Client: A methionine sits between two closely spaced cysteines in my target, a CpXC domain-containing protein from Bacteroidia, and my antibody Fv is designed against that face.

The target sequence: MRKLLCPQCKVPTLYVKNAQGERRSVYVTDDYRVVPRNEGESLEGFDLDTVYCMGCSWSGSPRRLVLR

The starting Fv: VH: QVQLVQSGAEVKKPGASVKVSCKASGYTFTDYYYHWVRQAPGQGLEWMGTIAAEIDKTNYAQKFQGRVSMTRDTSTSTVYMELSSLRYEDTAVYYCARDIEDDDDDEPVYSFGALAYWGQGTLVTVSS VL: QSVLTQPASVSGSPGQSITISCTGTSSDVGDMDYVSWYQQHPGKAPKLMIYEVSKRPSGVSSRFSGSKSGNTASLTISGLQAEDEADYYCFSALGDGVLVFGGGTKLTVL

Modelled complex:
Amino acid sequence: MRKLLCPQCKVPTLYVKNAQGERRSVYVTDDYRVVPRNEGESLEGFDLDTVYCMGCSWSGSPRRLVLR
Amino acid sequence: QVQLVQSGAEVKKPGASVKVSCKASGYTFTDYYYHWVRQAPGQGLEWMGTIAAEIDKTNYAQKFQGRVSMTRDTSTSTVYMELSSLRYEDTAVYYCARDIEDDDDDEPVYSFGALAYWGQGTLVTVSS
Amino acid sequence: QSVLTQPASVSGSPGQSITISCTGTSSDVGDMDYVSWYQQHPGKAPKLMIYEVSKRPSGVSSRFSGSKSGNTASLTISGLQAEDEADYYCFSALGDGVLVFGGGTKLTVL
Repeated sequence: MRKLLCPQCKVPTLYVKNAQGERRSVYVTDDYRVVPRNEGESLEGFDLDTVYCMGCSWSGSPRRLVLR
Repeated sequence: QVQLVQSGAEVKKPGASVKVSCKASGYTFTDYYYHWVRQAPGQGLEWMGTIAAEIDKTNYAQKFQGRVSMTRDTSTSTVYMELSSLRYEDTAVYYCARDIEDDDDDEPVYSFGALAYWGQGTLVTVSS
Repeated sequence: QSVLTQPASVSGSPGQSITISCTGTSSDVGDMDYVSWYQQHPGKAPKLMIYEVSKRPSGVSSRFSGSKSGNTASLTISGLQAEDEADYYCFSALGDGVLVFGGGTKLTVL
């Protein structure tokens, strides 16, 4: 599986937020699955329909992420 | 092999601008992100900003917003950092740096913020 | 006044282990998942020792290791040697393309 990248700056380093604004580091596979960066971490309670870029101010649907 | 070679030392007056170059060699220039980091005498490292060479996309530290401009010339494999309205406290060594490529089982990806390769540094002295 | 706080100095004797901490000083620091560590000898450019918390670049001694717990990342140097005497900086992504260095730690080998 390949990691999808931010369409704006092309980094794979992404995160998601929950209703409290807490962050969780993730990567997104080329089948558009949002996966925790750290093994064993839960994504319960996080909004997986919006991912945020660590490398720029882009955020959006995982479906808008790109391959390299 | 990866090399980042910077332009030579500069002496500038307050209020002037300086433009430092960083020429990349040994790899495909446009595949990487380049950072500028400075260090005042006796002080710590200070990140100034990043440019993604492929798409000419920049991000600047808020402290330098409005005074810094980072550009690149793909035909010469060179990134530039220009700092305007120079002050005495801008006296520093200015480094360019490139992110590490992190090799994993699926395919190589960049590790954003992992600065593996550094230029030799460019001393910019601001004095009257 | 960096958002990443490091001790100003640490010291150890040859052969010992030492740990340098890097603590986020505000909630804006995030999870500290993309911390890197740099060694800098006087007059030299920094050298990447650890990235992504615990990964070691090719050519860096296994005496250097990294970890994190909560908002604190740590660089551990085992088997301390005289050439380890240097300044050490942590560096972290804060999101939105912003990165920041810690204030630096001077390691003295006694």

Consultant: Every structure and outcome I describe is computed, and none rests on a binding measurement. H: and L: mark the binder's heavy and light chains, and unprefixed residues are the target's. Numbering is sequential along each chain. The baseline is the best design so far.

Client: Take L:Gly95 to Arg with L:Gly97 to Asn, in CDR-L3. The first glycine only grazes the target, while the second hydrogen-bonds to Met54, backbone to backbone. Would the mutant hold on more firmly?

Consultant: No, less firmly, the predictions say, so the baseline stays. L:Arg95 finds no steady partner. L:Asn97 reaches Gly55 and the Cys56 backbone, but the Met54 bond is gone. That loss may matter, though either edit could be responsible.

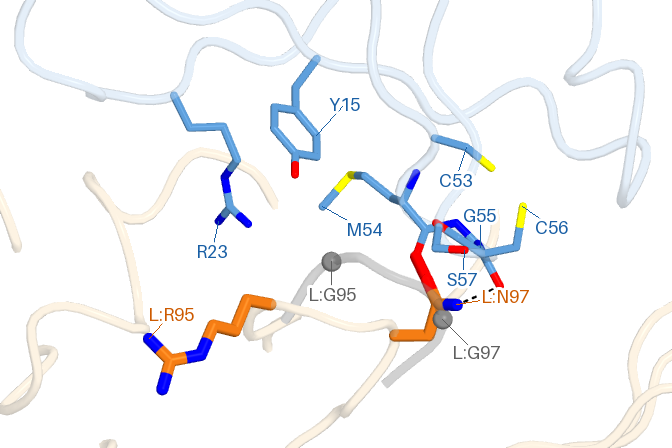
L:Gly95 to Arg and L:Gly97 to Asn near Arg23 and Met54, with old side chains gray, new ones orange and target residues blue. Only one of the repeated predictions is pictured each time, with dashes for its possible hydrogen bonds; only those that persist from model to model count as bonds in the text.

Client: H:Asn59 in CDR-H2 hydrogen-bonds to the Gly55 backbone. Before I order H:Asn59 to Thr, does it hurt binding?

Consultant: No, it is predicted to help, and this mutant becomes the baseline. Threonine gives up the bond and hardly reaches Gly55, so the contacts don't explain the gain.

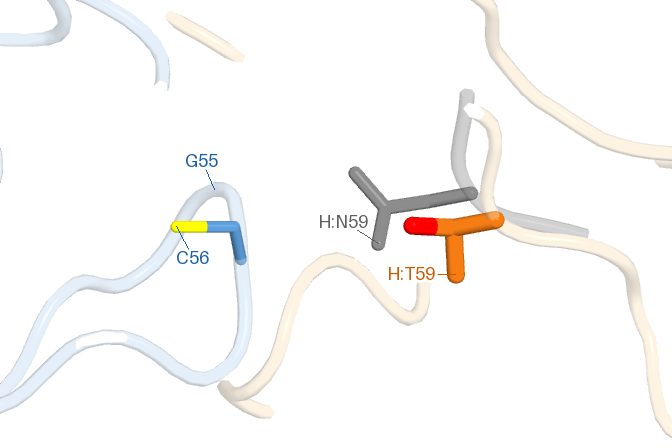
H:Asn59 to Thr beside Gly55 and Cys56.

Client: Suppose we have H:Lys57 to Trp and L:Asp96 to Ser. The lysine rests against Gln8, and the aspartate skims Tyr15 and the Cys53 to Ser57 stretch. Is that a poorer binder?

Consultant: Yes, a poorer one as modelled, so neither edit stays. H:Trp57 lies against Cys9 and Cys56, and L:Ser96 makes backbone bonds with Cys53 and Met54. However, H:Glu54 loses its salt bridge to Lys10, and L:Asp33 ends up near the like-charged Glu41. Those shifts may outweigh the new contacts.

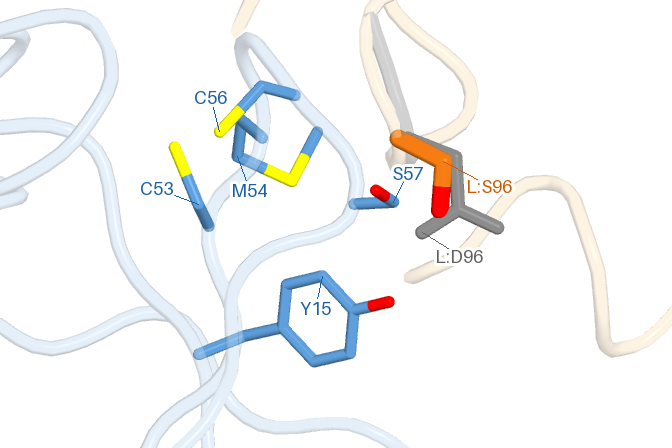
L:Asp96 to Ser with Tyr15, Cys53, Met54, Cys56 and Ser57.

Client: L:Asp33 in CDR-L1 hydrogen-bonds to Ser25, Asn38 and the Arg37 backbone, and forms a salt bridge with Arg37. Would L:Asp33 to Trp bind weaker or stronger?

Consultant: Stronger, most likely, by the predictions, and it becomes the baseline. The indole lies across Tyr15, Arg23, Ser25 and Met54. An aromatic ring, a methionine and an arginine's long stem offer broad surfaces to cover, and burying them probably repays the lost polar bonds, which must compete with water.

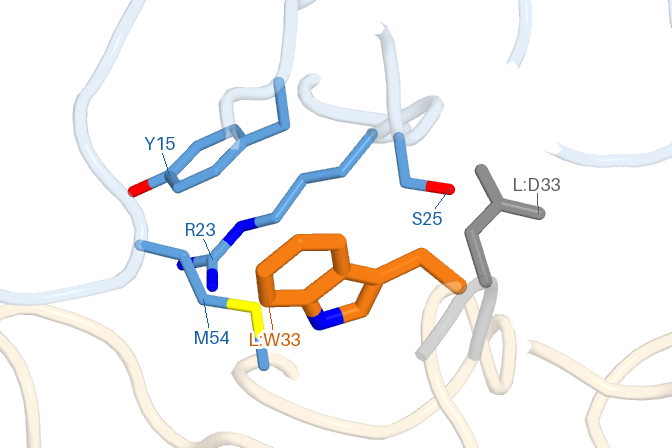
L:Asp33 to Trp among Tyr15, Arg23, Ser25 and Met54, with the old binder laid onto the new pose.

Client: H:Glu107 in CDR-H3 leans on Arg2 and pairs with its charge. Would H:Glu107 to Gln give a firmer hold?

Consultant: No, the predicted hold is about as before, so we keep glutamate. Glutamine still leans on Arg2 and adds a hydrogen bond to the Lys3 backbone. The salt bridge seems replaceable.

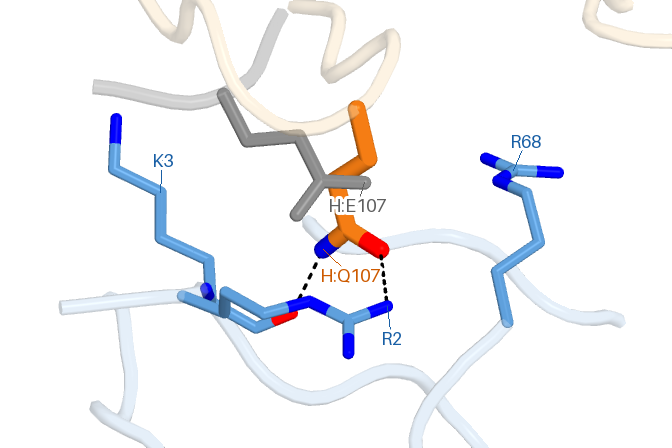
H:Glu107 to Gln with Arg2, Lys3 and Arg68.

Client: Nearby, H:Asp105 rests against Lys3. If I put H:Asp105 to Trp on the order sheet, does binding suffer?

Consultant: No, it's essentially neutral in the model, and the baseline stands. Tryptophan spreads over Met1, Arg2, Lys3 and Tyr27. Perhaps the target's chain end is too mobile to reward the extra contact.

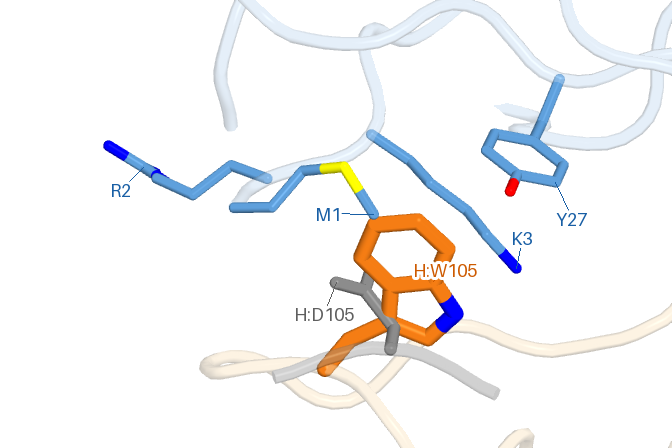
H:Asp105 to Trp with Met1, Arg2, Lys3 and Tyr27.

Client: Suppose H:Glu54 to Asp comes with L:Asp96 to Asn. The glutamate now only brushes Lys10 and Arg68, and the aspartate sits against Ser57. Does the binder get poorer?

Consultant: No, I expect it to be about as good, and neither edit is kept. H:Asp54 gains a salt bridge to Arg68, and L:Asn96 retains the Ser57 contact. A bridge to the target's last residue may be too exposed to count for much.

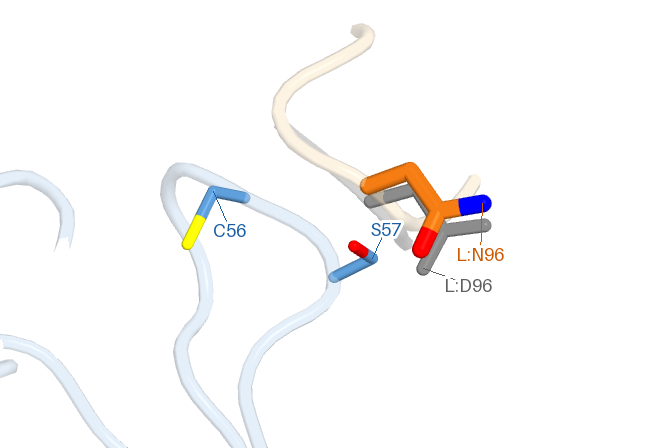
L:Asp96 to Asn beside Cys56 and Ser57.

Client: Back to L:Gly97 and its backbone bond with Met54. Is L:Gly97 to Pro, alone, weaker or stronger?

Consultant: Weaker, according to the predictions, so glycine stays. Proline touches Gly55 and Cys56, but it has no backbone NH and restricts the loop's shape. The Met54 bond disappears, as it did with asparagine, and H:Tyr33 loses its bond to the Cys9 backbone. The loop probably seats less well.

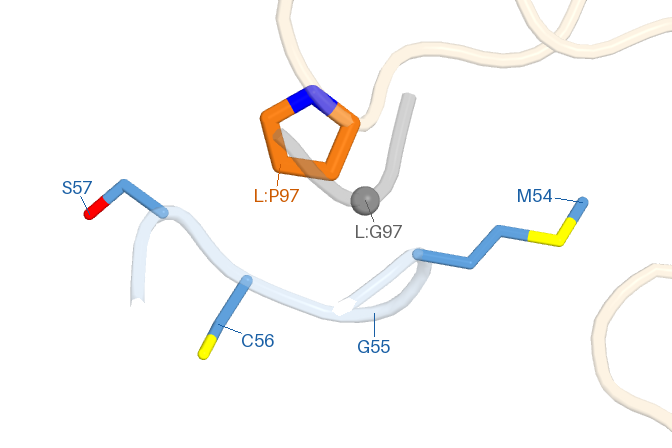
L:Gly97 to Pro beside Met54, Gly55, Cys56 and Ser57.

Client: H:Ser111 in CDR-H3 just grazes Thr13, and L:Asp96 contacts Ser57. With H:Ser111 to Asp and L:Asp96 to Gln, would the binder grip more firmly?

Consultant: No, far less firmly in the prediction, and both are dropped. L:Gln96 makes a backbone bond with Met54, but H:Asp111 has no steady partner. Its neighbours lose contacts, H:Tyr110 with Pro12 and H:Phe112 with Val11. An unpaired charge may unsettle that hydrophobic packing, but the edits can't be separated.

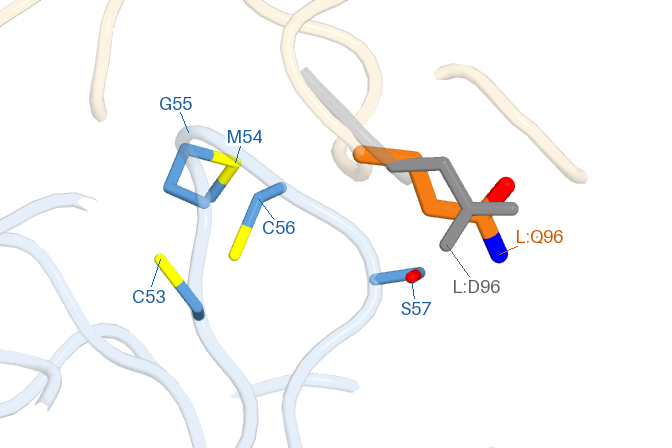
L:Asp96 to Gln beside the Cys53 to Ser57 stretch.

Client: H:Asp105 still rests against Lys3. Before I order H:Asp105 to Arg, does it hurt binding?

Consultant: No, the computed effect is essentially neutral, so nothing changes. Arginine makes no lasting contact, and two salt bridges go, H:Asp102 with Lys3 and H:Glu107 with Arg2. Meanwhile H:Tyr110 and L:Tyr34 gain contacts with Thr13, which may compensate. As with tryptophan, this position appears tolerant.

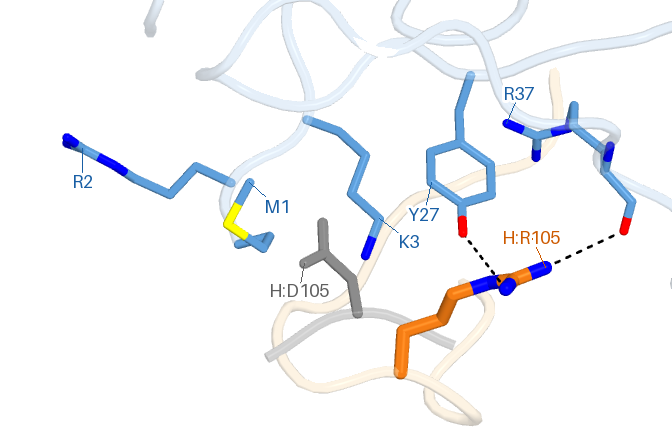
H:Asp105 to Arg with Met1, Arg2, Lys3, Tyr27 and Arg37.

Client: H:Asp31 in CDR-H1 has a salt bridge to Arg68. Suppose it becomes H:Asp31 to Glu. Is the binder poorer?

Consultant: No, it's modelled as about equally good, and aspartate stays. The longer acid scarcely meets Arg68, again suggesting that pairing with this arginine contributes little.

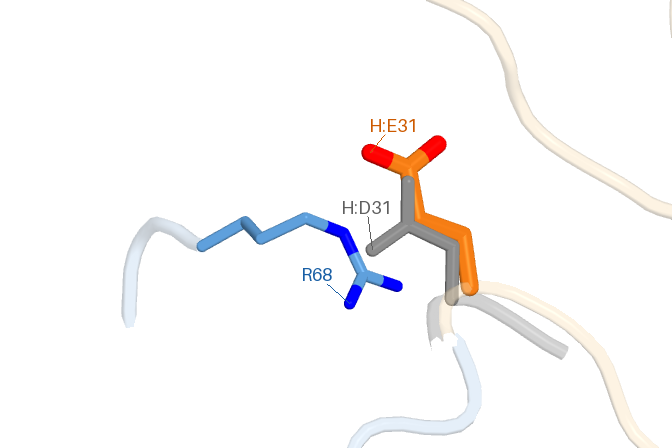
H:Asp31 to Glu near Arg68.

Client: Take H:Ser111, at the edge of Thr13, and L:Asp96, against Ser57, again. Would H:Ser111 to Arg with L:Asp96 to Phe be weaker or stronger?

Consultant: Probably neither. The predictions are roughly equal, so the baseline holds. L:Phe96 keeps the Ser57 contact. H:Arg111 sits near the like charges of Lys3 and Arg37, while L:Asp31 gains a salt bridge to Arg23, so gains and losses may cancel.

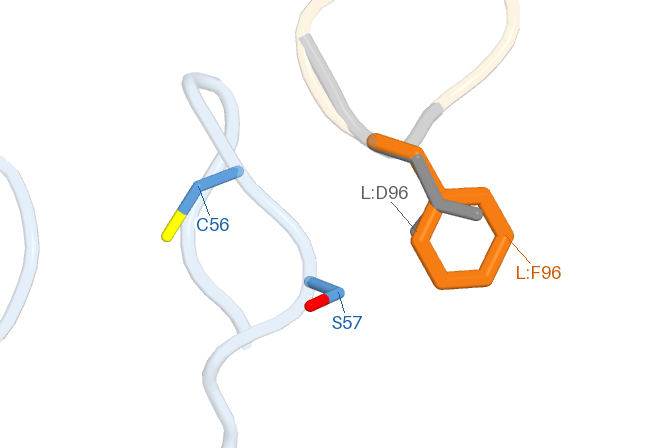
L:Asp96 to Phe beside Cys56 and Ser57.

Client: H:Glu107 has its salt bridge to Arg2, and L:Asp31 in CDR-L1 hydrogen-bonds to the Arg23 backbone. Would H:Glu107 to Tyr with L:Asp31 to Asn hold the target more firmly?

Consultant: Yes, more firmly, as predicted, and both enter the baseline. H:Tyr107 lies against Arg2 and hydrogen-bonds to it. L:Asn31 keeps the Arg23 bond, and L:Leu94 adds a backbone bond to that residue. An aromatic ring suits arginine's flat end, and bonding to a backbone needs no charge. Either edit, or both, could supply the gain.

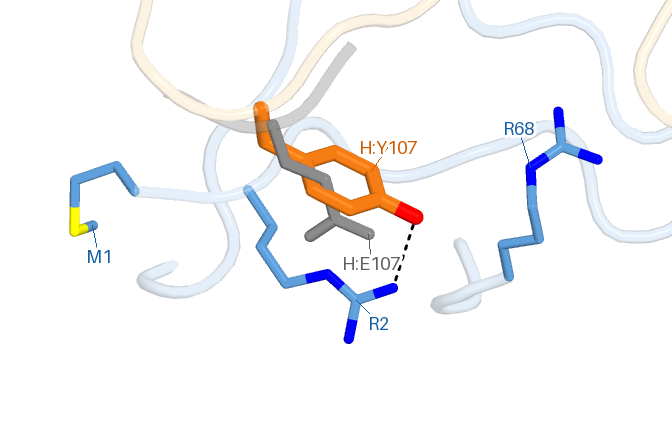
H:Glu107 to Tyr with Met1, Arg2 and Arg68.

Client: L:Gly97 still bonds to the Met54 backbone. If I order L:Gly97 to Tyr, does it hurt binding?

Consultant: Yes, predicted binding suffers, and glycine remains. Tyrosine covers Gly55, Cys56 and Ser57, but the Met54 bond goes, along with the contacts of L:Ala93 with Met54 and L:Asp96 with Ser57. Asparagine, proline and tyrosine all lose that bond, suggesting that the close backbone approach depends on glycine's small size or flexibility.

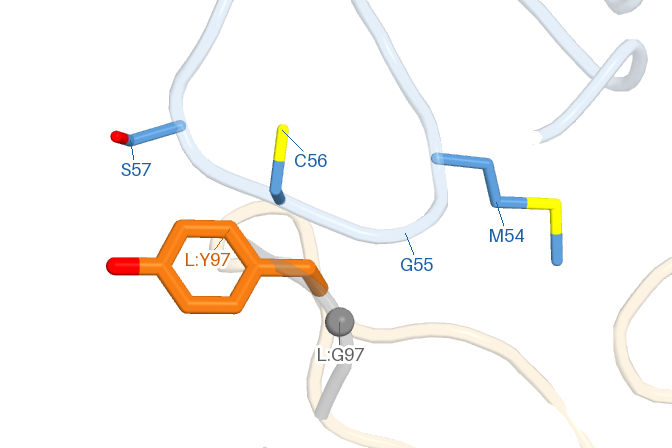
L:Gly97 to Tyr beside Met54, Gly55, Cys56 and Ser57.

Client: H:Ile55 in CDR-H2 sits against Cys9, and H:Ser111 still skims Thr13. Suppose we have H:Ile55 to Leu and H:Ser111 to Phe. Is that a poorer binder?

Consultant: No, about as good in the model, so neither is adopted. Leucine keeps the Cys9 contact and phenylalanine presses on Thr13. However, H:Phe112 and L:Tyr34 lose their Thr13 contacts, and H:Tyr110 moves from Pro12 to Arg68. It looks like an even trade.

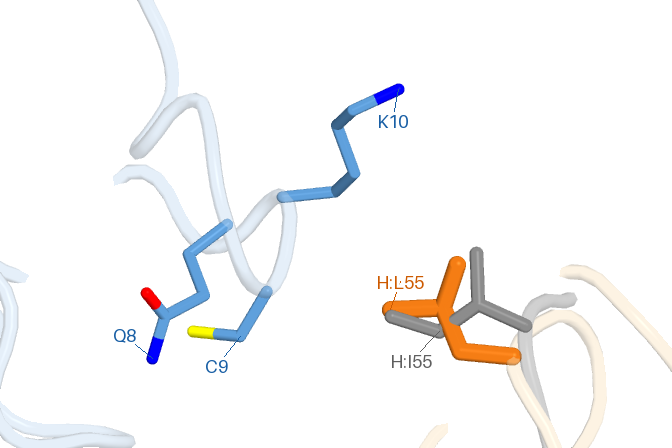
H:Ile55 to Leu beside Gln8, Cys9 and Lys10.

Client: Which design comes out best overall?

Consultant: The one carrying H:Asn59 to Thr, L:Asp33 to Trp, H:Glu107 to Tyr and L:Asp31 to Asn. It is predicted to bind far better than the start, with a confidently modelled interface.

Its sequence: VH: QVQLVQSGAEVKKPGASVKVSCKASGYTFTDYYYHWVRQAPGQGLEWMGTIAAEIDKTTYAQKFQGRVSMTRDTSTSTVYMELSSLRYEDTAVYYCARDIEDDDDDYPVYSFGALAYWGQGTLVTVSS VL: QSVLTQPASVSGSPGQSITISCTGTSSDVGNMWYVSWYQQHPGKAPKLMIYEVSKRPSGVSSRFSGSKSGNTASLTISGLQAEDEADYYCFSALGDGVLVFGGGTKLTVL

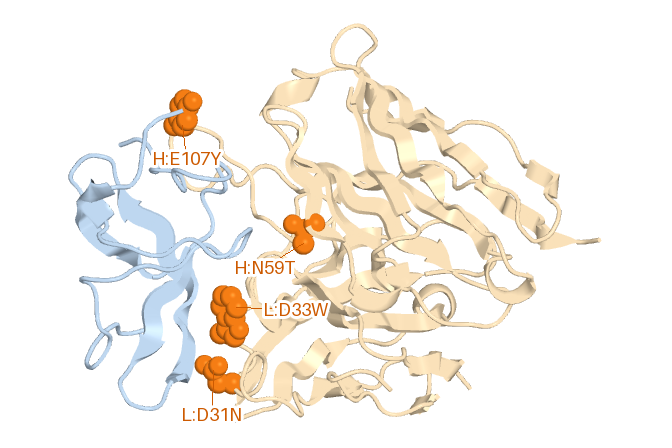
The whole final complex, with the target pale blue, the binder pale orange and side chains that differ from the start as orange spheres.

Client: So what does this target want from a binder?

Consultant: The predictions favor surrounding Met54. L:Trp33 puts a large aromatic over it, Tyr15, Arg23 and Ser25, with L:Tyr34, L:Ala93 and H:Phe112 alongside. Glycine at L:97 lets the loop bond to its backbone. Next door, the Cys9 to Pro12 stretch takes hydrophobic and aromatic side chains from H:Tyr33, H:Ile55, H:Val109, H:Tyr110 and H:Phe112. Threonine is preferred to asparagine at H:59, for no evident reason.

Acids such as L:Asp28, L:Glu52 and H:Asp102 meet the basic rim at Arg23 and Arg37, but not every salt bridge is needed. Neutral H:Tyr107 and L:Asn31 are favored as a pair, while the edits tried at H:105 and H:31 make little difference.

The predictions argue against replacing L:Gly97 and, less certainly, against combining H:Asp111 with L:Gln96 or H:Trp57 with L:Ser96. Above all, they discourage adding side-chain contacts at the expense of the backbone fit around Met54.